# Mutating a nanobody against a DUF6881 protein

The target is a DUF6881 domain-containing protein from Melghirimyces algeriensis.

Target sequence: MRYILCHWIQEDLDEPVKIYSEVDEEGHELRKVEVYRDGTADYATQEVAVGQAGLALILFPSIEEINMDSETVAEEISPAEFKNIWKKYVG

Starting nanobody, numbered sequentially like the target: QVQLVESGGGLVQAGGSLRLSCAVSGRTVSDYSMGWFRQAPGKEREFVAGISLRRGSTYVADSAKGRFTISRDNAKNSVYLQMDSLKPEDTALYYCAAGGSIDTPFLKIESAYEYWGQGTQVTVSS

The predicted pose of the binder on its target:
């Protein structure tokens, strides 16, 4: 299991600025939290999608692909970090 | 089979406008995230603009922001790229691409796209 935080560095769009993803070893996104500039968040699981969130229907891109420019900056995070974000926004 | 056919390319003077079309056949355009990419001679293919499946949100590369607009017309089963204030550096072969649902900022990633068109040439003269 991998946990990925992607920062989307942009000022123009009313879109999430942080995307937290739980990704299995085969590349499937299993859970997601999308955090907006105002601090609100949407989330999705395989069973539930809240707000504008939805799981990727293709294999999750690599960190290298996401980081090919400076507008998106992705990093792996710990399971504990993802768990804290999940508790904060989902419960 | 899904097929993508680009049209609307041509020769235009700098400062001019073109509208590229991408006709989708075999499947419904609303089933895909859609993107426009371009490749100039001797350069790597680069992202131009995309429109997400879930939200219909658009994402435009920095080089095209404020000048290019992507849109989708479900009734015509097509995606468009409106190109305004064209510059000679916009000269390239423009490709339409289709892929499964993914987050808006990842529309720039080529591996997100399963189906690709043959391309339409845009040439901007000074």
């Amino acid at each position: 299991m991998r946990y990925i935080l992607c920062h989307w560095i942009q000022e123009d769009l009313d879109e999430p600025v942080k995307i937290y993803s739980e990704v299995d070893e085969e590349g499937h996104e299993l859970r997601k939290v999308e955090v907006y500039r105002d601090g609100t968040a949407d989330y999705a699981t395989q069973e539930v999608a809240v707000g504008q969130a939805g799981l990727a229907l293709i294999l999750f891109p690599s960190i290298e692909e996401i980081n090919m420019d400076s507008e998106t900056v992705a990093e792996e995070i710990s399971p504990a970090e993802f768990k804290n974000i999940w508790k904060k926004y989902v419960g | 089979q899904v097929q993508l056919v680009e049209s609307g390319g041509g020769l235009v003077q700098a400062g001019g406008s073109l509208r590229l079309s991408c006709a989708v056949s075999g499947r419904t355009v609303s089933d895909y995230s859609m993107g426009w990419f371009r490749q100039a001679p001797g350069k790597e293919r680069e992202f131009v603009a995309g429109i997400s499946l879930r939200r219909g949100s658009t994402y435009v590369a920095d080089s095209a922001k404020g000048r290019f607009t992507i849109s989708r017309d479900n009734a015509k089963n097509s995606v468009y790229l409106q190109m305004d204030s064209l510059k000679p550096e916009d000269t390239a072969l423009y490709y339409c691409a289709a892929g499964g649902s993914i987050d808006t900022p990842f529309l720039k990633i080529e591996s997100a796209y399963e189906y690709w068109g043959q391309g339409t040439q845009v040439t901007v003269s000074s």

Every structure and binding outcome here is a computed prediction, and none has been measured.

## P105->M

The binder's P105, in CDR3, rests against the target's W8 and I19. P105->M yields a binder predicted to be tighter than the starting design, and becomes the baseline, the best design so far. Methionine keeps both partners and also reaches the target's T72, so its longer, flexible side chain probably fills this largely hydrophobic patch more completely.

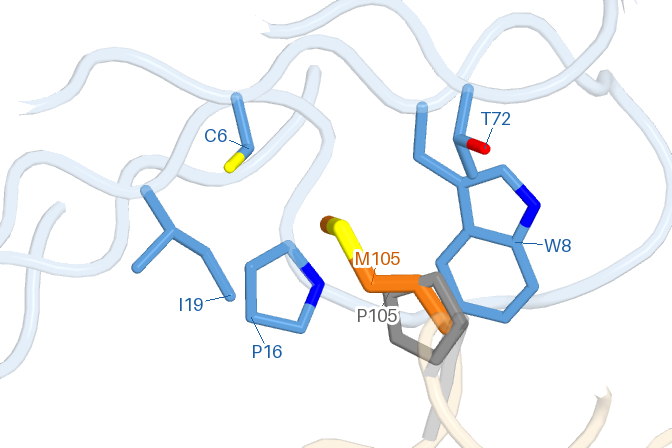
P105->M near the target's W8, I19 and T72, with the old side chain gray, the new one orange and target residues blue. Each close-up shows one of several predicted models, with close polar atoms joined by dashes; the text counts only contacts that most of the models share.

## S101->D + A112->I

In CDR3, S101 lies against the target's L57 and shares a backbone hydrogen bond with it, while A112 only grazes the target's I58. What the pair does to predicted binding is strengthen it, and both mutations enter the baseline.

D101 repeats the contacts of serine. I112 settles against the target's I58, and the binder's I102 gains a contact with the target's A56. Added hydrophobic packing is a plausible cause, although this mutant alone cannot divide the credit.

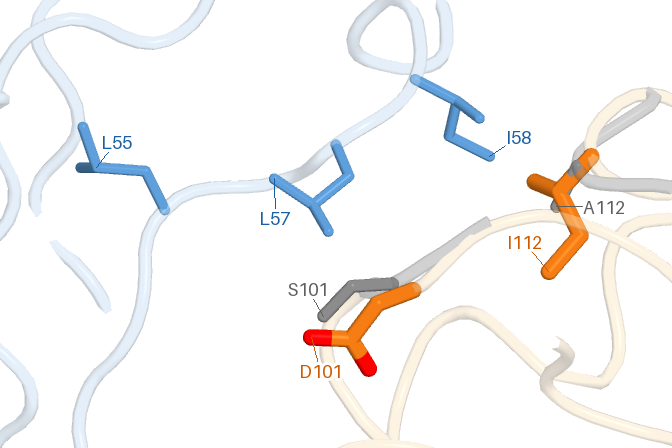
S101->D + A112->I beside the target's L55, L57 and I58.

## D103->Y

D103 in CDR3 touches the target's I19 and forms a salt bridge with its K32, despite sitting near the acidic E29 and E34. If D103->Y is introduced, binding is expected to weaken sharply, so aspartate stays.

Tyrosine keeps I19 and hydrogen-bonds to E29 and K32, but cannot form the salt bridge. The binder's R54 also loses its own bridge to the target's E34. The bulky, neutral ring seems to disrupt a network of charges spanning CDR2 and CDR3.

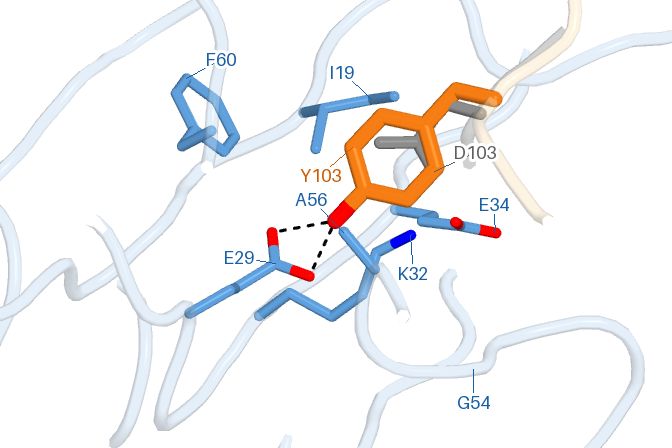
D103->Y among the target's I19, E29, K32 and E34.

## I109->L

I109 in CDR3 contacts the target's P61 and the helical residues E65 and I66. I109->L renders the binder about as potent as the baseline in the prediction, and is not adopted. Leucine meets the same partners, suggesting that this surface accepts either branching pattern in an aliphatic side chain of this size.

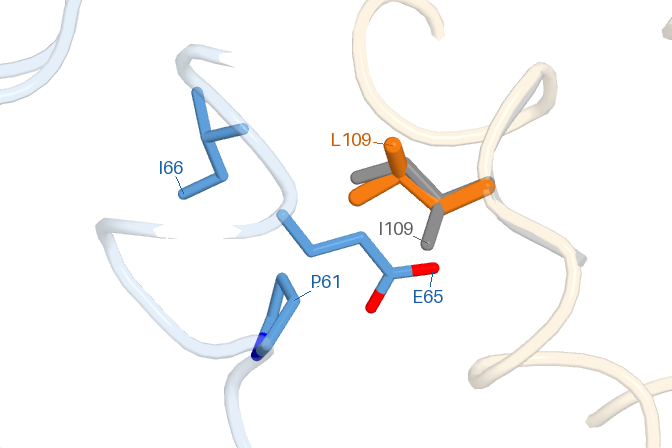
I109->L next to the target's P61, E65 and I66.

## D103->L + I109->W

This mutant replaces both D103, the partner of the target's K32, and I109, which covers the target's P61, E65 and I66. With these mutations, predicted affinity falls steeply, and neither is kept.

L103 touches I19 and E34 but has no charge to offer K32. W109 keeps I66 and finds T72 while leaving P61 and E65, and the binder's F106 loses the target's C6. Either the missing salt bridge or the oversized ring could be responsible.

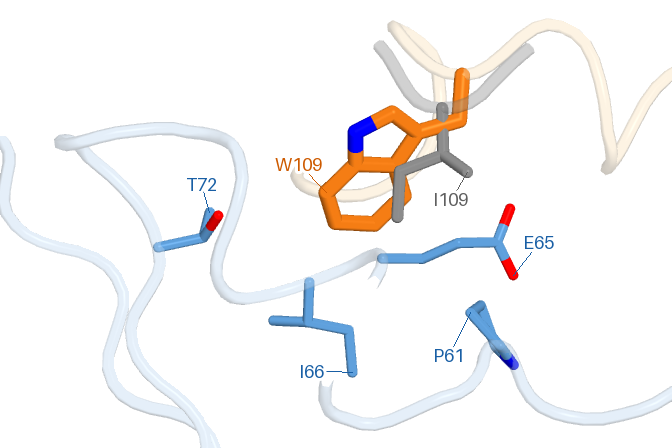
I109->W with the target's P61, E65, I66 and T72.

## Y59->I + G99->A

Y59 in CDR2 lies against the target's W8 and E71, hydrogen-bonding to the latter, while G99 in CDR3 has no lasting contact. The double mutant, set against the baseline, is a stronger binder in the model, and becomes the new baseline.

I59 retains only W8, and A99 brushes the target's I58. The binder's K108 gives up the target's T72 and forms a salt bridge with E71, while its R55 gains the target's P16. Removing tyrosine may free E71 for a charged partner, but neither mutation is tested alone.

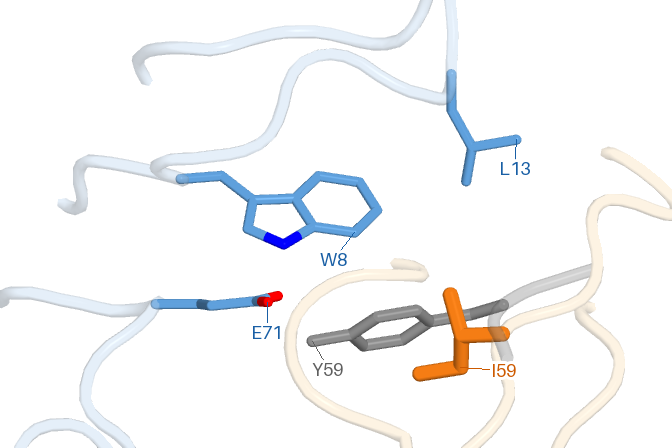
Y59->I near the target's W8, L13 and E71.

## R55->L

R55 in CDR2 forms salt bridges with the target's E15 and E34, hydrogen-bonds to Y36 and touches P16. R55->L yields a looser predicted binder and is discarded. Leucine lies against E15 and Q52 without making any of those polar bonds. This acidic region probably needs the charge and hydrogen-bond donors of arginine.

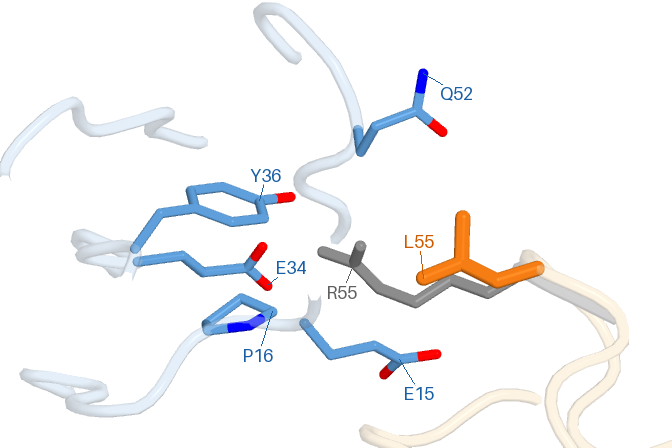
R55->L among the target's E15, P16, E34, Y36 and Q52.

## G100->F + I109->M

G100 in CDR3 makes only glancing contact with the target's I58, and I109 sits on the target's P61, E65 and I66. What these mutations do to computed binding is weaken it, so the baseline stands.

F100 covers the target's L57 and I58, M109 keeps the partners of isoleucine, and the binder's M105 gains the target's C6. These contacts do not explain the decline. The loop may depend on the backbone freedom of glycine, or methionine may cost more to immobilize.

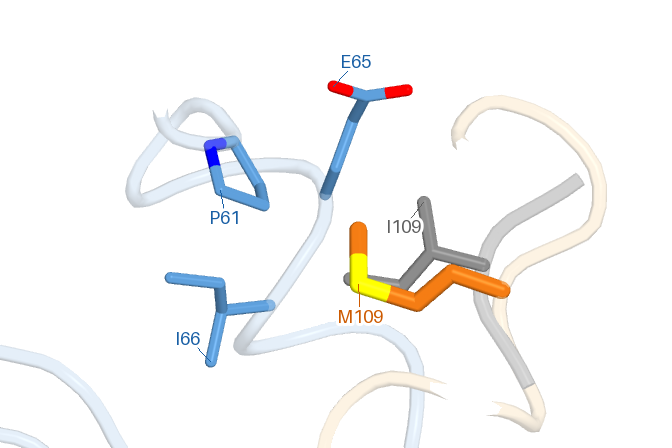
I109->M beside the target's P61, E65 and I66.

## G100->Y + D103->H

Here the binder's G100, at the edge of the target's I58, changes together with D103, which pairs with the target's K32. If both mutations are introduced, binding is predicted to weaken greatly, and neither is retained.

Y100 reaches L57 and I58, and H103 contacts the target's W8 and I19 but not K32. Loss of that salt bridge is common to all three replacements of D103, making it a likely cause, though Y100 may contribute.

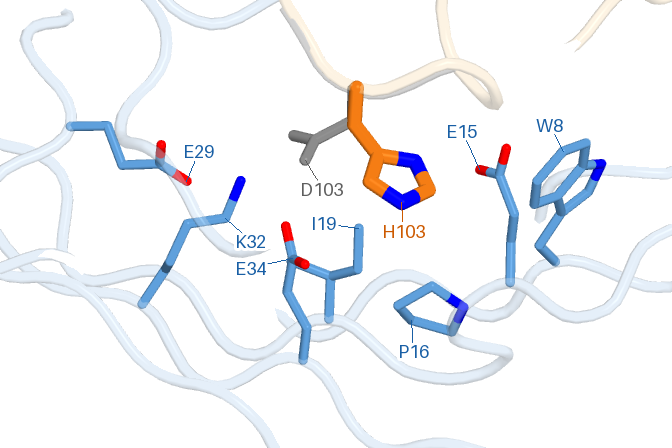
D103->H near the target's W8, I19, E29, K32 and E34.

## I102->Y

I102 in CDR3 nestles against the target's A56 and I58. I102->Y renders the binder far less potent in the prediction, so isoleucine remains.

Tyrosine trades A56 for P61 and hydrogen-bonds to the backbone of the target's L59. Meanwhile, the binder's D101 loses its backbone bond and packing with L57, and its I112 leaves I58. The ring appears to pry neighboring CDR3 residues off this target loop.

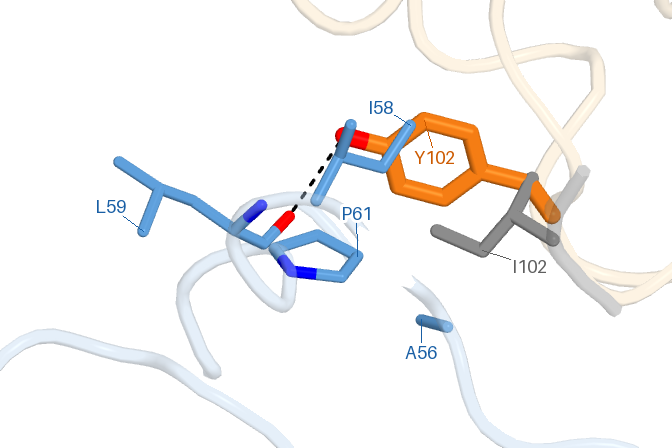
I102->Y with the target's A56, I58, L59 and P61.

## R55->K + S57->R

In CDR2, R55 bridges the target's E15 and E34, and S57 hydrogen-bonds to E15. With this pair of mutations, modelled affinity falls, and the baseline is unchanged.

K55 keeps the E15 bridge and the bond to the target's Y36, but loses E34, as does the binder's R54. R57 adds a bridge to E15 and a bond to the backbone of the target's D14. Extra charge at E15 apparently fails to compensate for leaving E34.

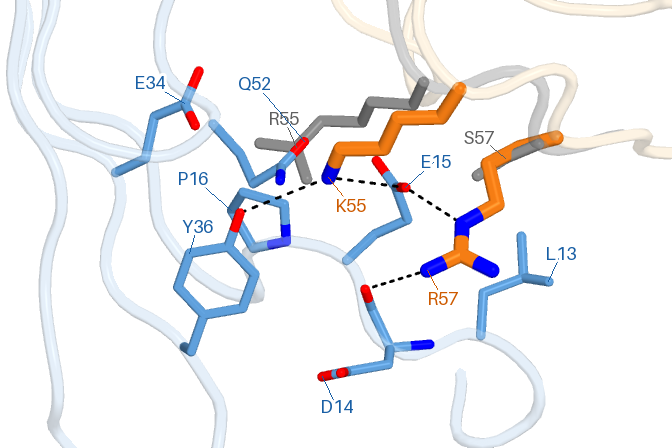
R55->K + S57->R around the target's D14, E15, E34 and Y36.

## I112->L

The binder's I112 rests on the target's I58. The I112->L mutant, set against the baseline, is a weaker predicted binder and is dropped. Leucine keeps I58 and adds P61, but the binder's I102 loses the target's A56. The shape of isoleucine may help seat I102, which would make its value partly indirect.

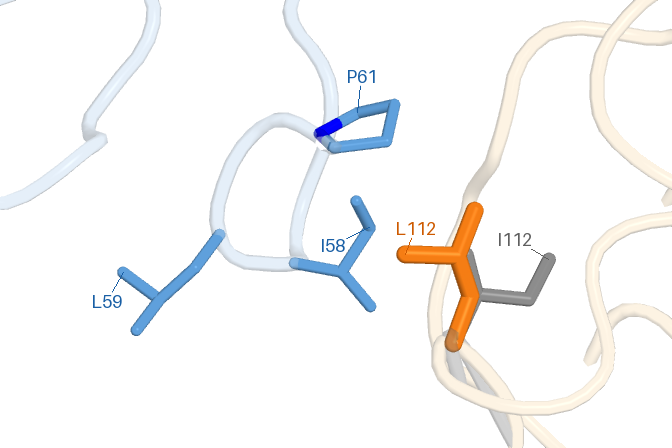
I112->L beside the target's I58, L59 and P61.

## S57->G + T104->F

S57 in CDR2 and T104 in CDR3 both hydrogen-bond to the target's E15, and T104 also touches its W8. Together, these mutations yield a looser binder in the model and are set aside.

G57 scarcely reaches E15, while F104 lies against W8 and E15 without a hydrogen bond. The glutamate loses its hydroxyl partners, a likely cost that cannot be assigned to either mutation alone.

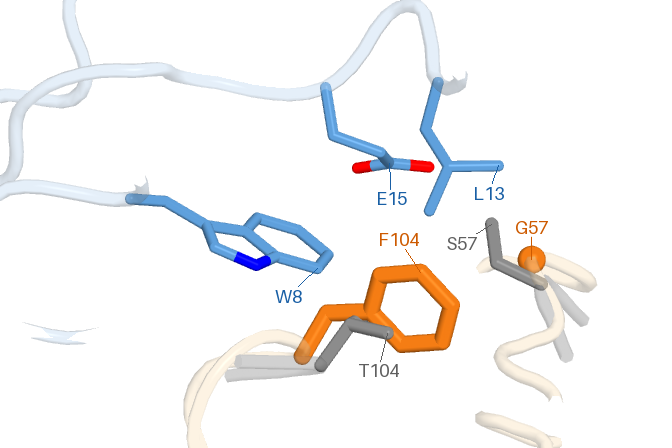
S57->G + T104->F near the target's W8, L13 and E15.

## G100->A + F106->Q

In CDR3, G100 skims the target's I58, while F106 sits among the target's C6, F60, P61 and I66. What this combination does to predicted binding is weaken it severely, so it is not carried forward.

A100 touches the target's L57, and Q106 retains only P61. A polar amide is a poor substitute for an aromatic ring in a hydrophobic pocket, which probably explains much of the loss. However, the other mutants lacking G100 also decline, so alanine may share the blame.

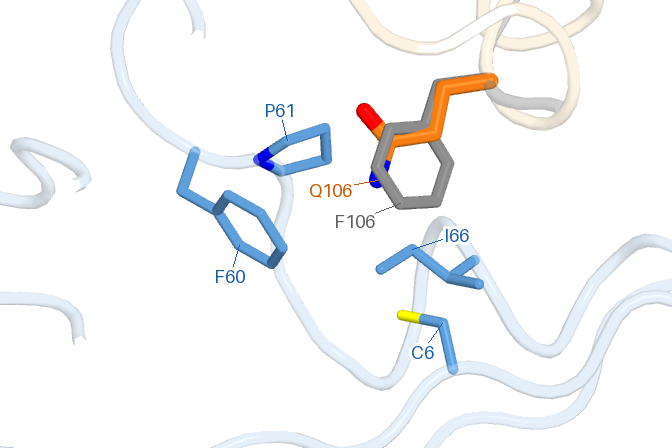
F106->Q among the target's C6, F60, P61 and I66.

## I112->A

This mutation returns the binder's I112, which contacts the target's I58, to its starting identity. If I112->A is introduced, binding is expected to weaken, and isoleucine is retained.

Alanine hardly reaches I58, and the binder's I102 again loses the target's A56. This reversion isolates part of the earlier S101->D + A112->I pair and supports a contribution from isoleucine, while that of D101 remains unknown.

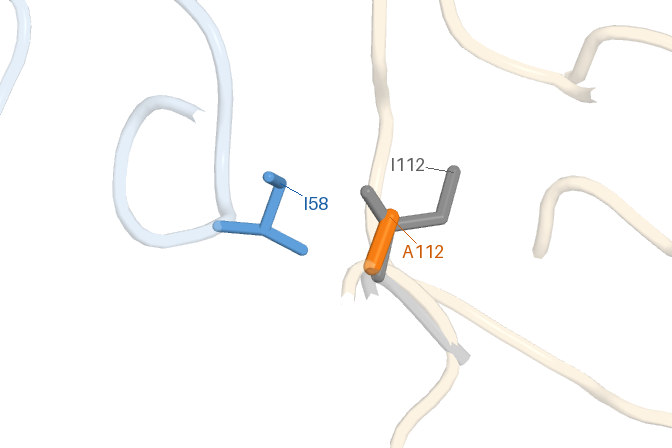
I112->A next to the target's I58.

## T58->R

T58 in CDR2 has only marginal contact with the target's L13. T58->R renders the binder neither more nor less potent in the prediction, and the baseline keeps threonine. Arginine stays just as peripheral and forms no salt bridge, so its charge presumably has little to act on.

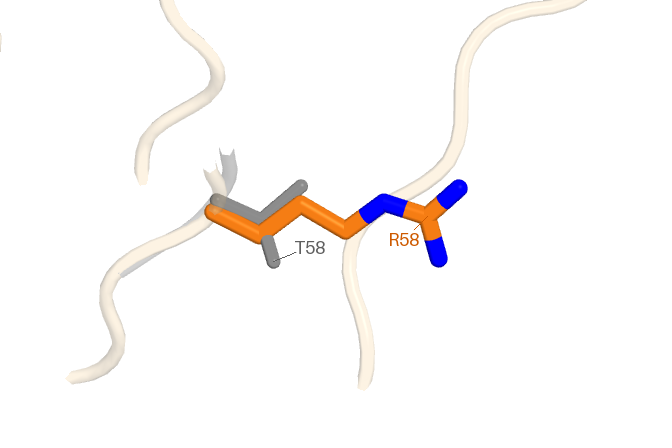
T58->R, with no target residue close enough to be drawn.

## R54->S + M105->P

R54 in CDR2 forms a salt bridge with the target's E34, bonds to the backbones of Q52 and G54, and touches A53. M105 spans the target's W8, I19 and T72. With both replaced, computed affinity falls, and neither mutation is kept.

S54 makes no persistent contact, and P105 holds W8 and T72 but misses I19. The earlier advantage of methionine over proline suggests that the reversion explains some of the decline, leaving the share of R54->S uncertain.

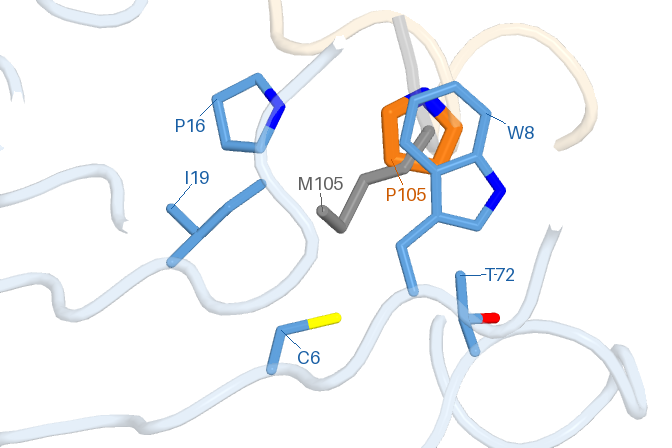
M105->P near the target's W8, I19 and T72.

## R55->K + I102->W

The binder's R55 engages the target's E15, E34 and Y36, while its I102 fits against A56 and I58. This mutant, set against the baseline, is predicted to be a weaker binder and is not adopted.

K55 loses its predecessor's polar bonds, instead touching the target's Q52 and bonding to the D14 backbone. W102 extends to the target's F60 and P61, but, as with tyrosine there, the backbone bond between the binder's D101 and the target's L57 disappears. Either disruption could outweigh the added packing.

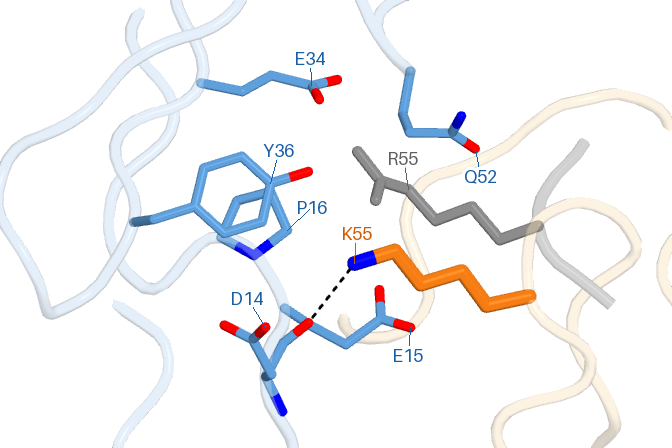
R55->K among the target's D14, E15, E34, Y36 and Q52.

## M105->P + I112->P

The binder's M105 covers the target's W8, I19 and T72, and its I112 lies on I58. Proline at both positions yields a much looser predicted binder, leaving the baseline in place.

P105 misses T72, and although P112 still contacts I58, the binder's I102 loses the target's A56. These modest changes do not fully explain so large a decline. The prolines may also constrain the CDR3 backbone unfavorably.

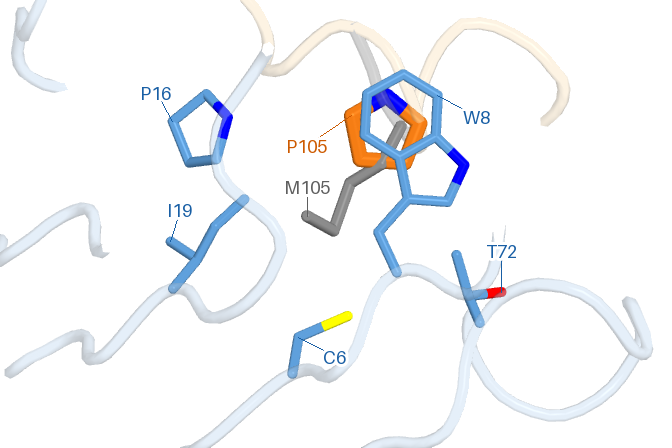
M105->P with the target's W8, I19 and T72.

## The resulting design and what the predictions favor

The best design overall carries Y59->I + G99->A + S101->D + P105->M + A112->I. It is predicted to bind far better than the starting nanobody, and its interface is modelled with confidence.

Final sequence: QVQLVESGGGLVQAGGSLRLSCAVSGRTVSDYSMGWFRQAPGKEREFVAGISLRRGSTIVADSAKGRFTISRDNAKNSVYLQMDSLKPEDTALYYCAAAGDIDTMFLKIESIYEYWGQGTQVTVSS

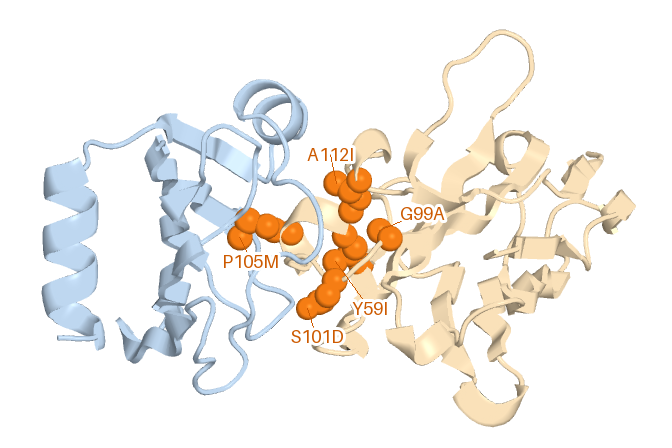
The final complex, with the target pale blue, the binder pale orange and side chains that differ from the start shown as orange spheres.

The predictions favor a well-fitted hydrophobic CDR3. Methionine at binder position 105 spans the target's W8, I19 and T72, and phenylalanine at 106 fills the pocket of C6, F60, P61 and I66. Isoleucine suits positions 102 and 112, on the target's I58, while isoleucine or leucine serves at 109. The backbone of binder residue 101 should stay bonded to the target's L57.

Around this core, the predictions favor specific polar partners: aspartate at 103 for the target's K32, arginine at 55 for E15, E34 and Y36, and, less certainly, arginine at 54 for E34 and hydroxyl groups at 57 and 104 for E15. Isoleucine at 59 with alanine at 99 is favored as a pair, with the binder's K108 bridging the target's D69 and E71.

The clearest things to avoid are aromatic rings at 102, loss of the charge at 103 or 55, and proline at 105. Paired mutations also caution against a polar residue at 106, tryptophan at 109 and replacement of the binder's G100. On this target, added contacts are generally not predicted to help when they displace existing salt bridges or backbone bonds.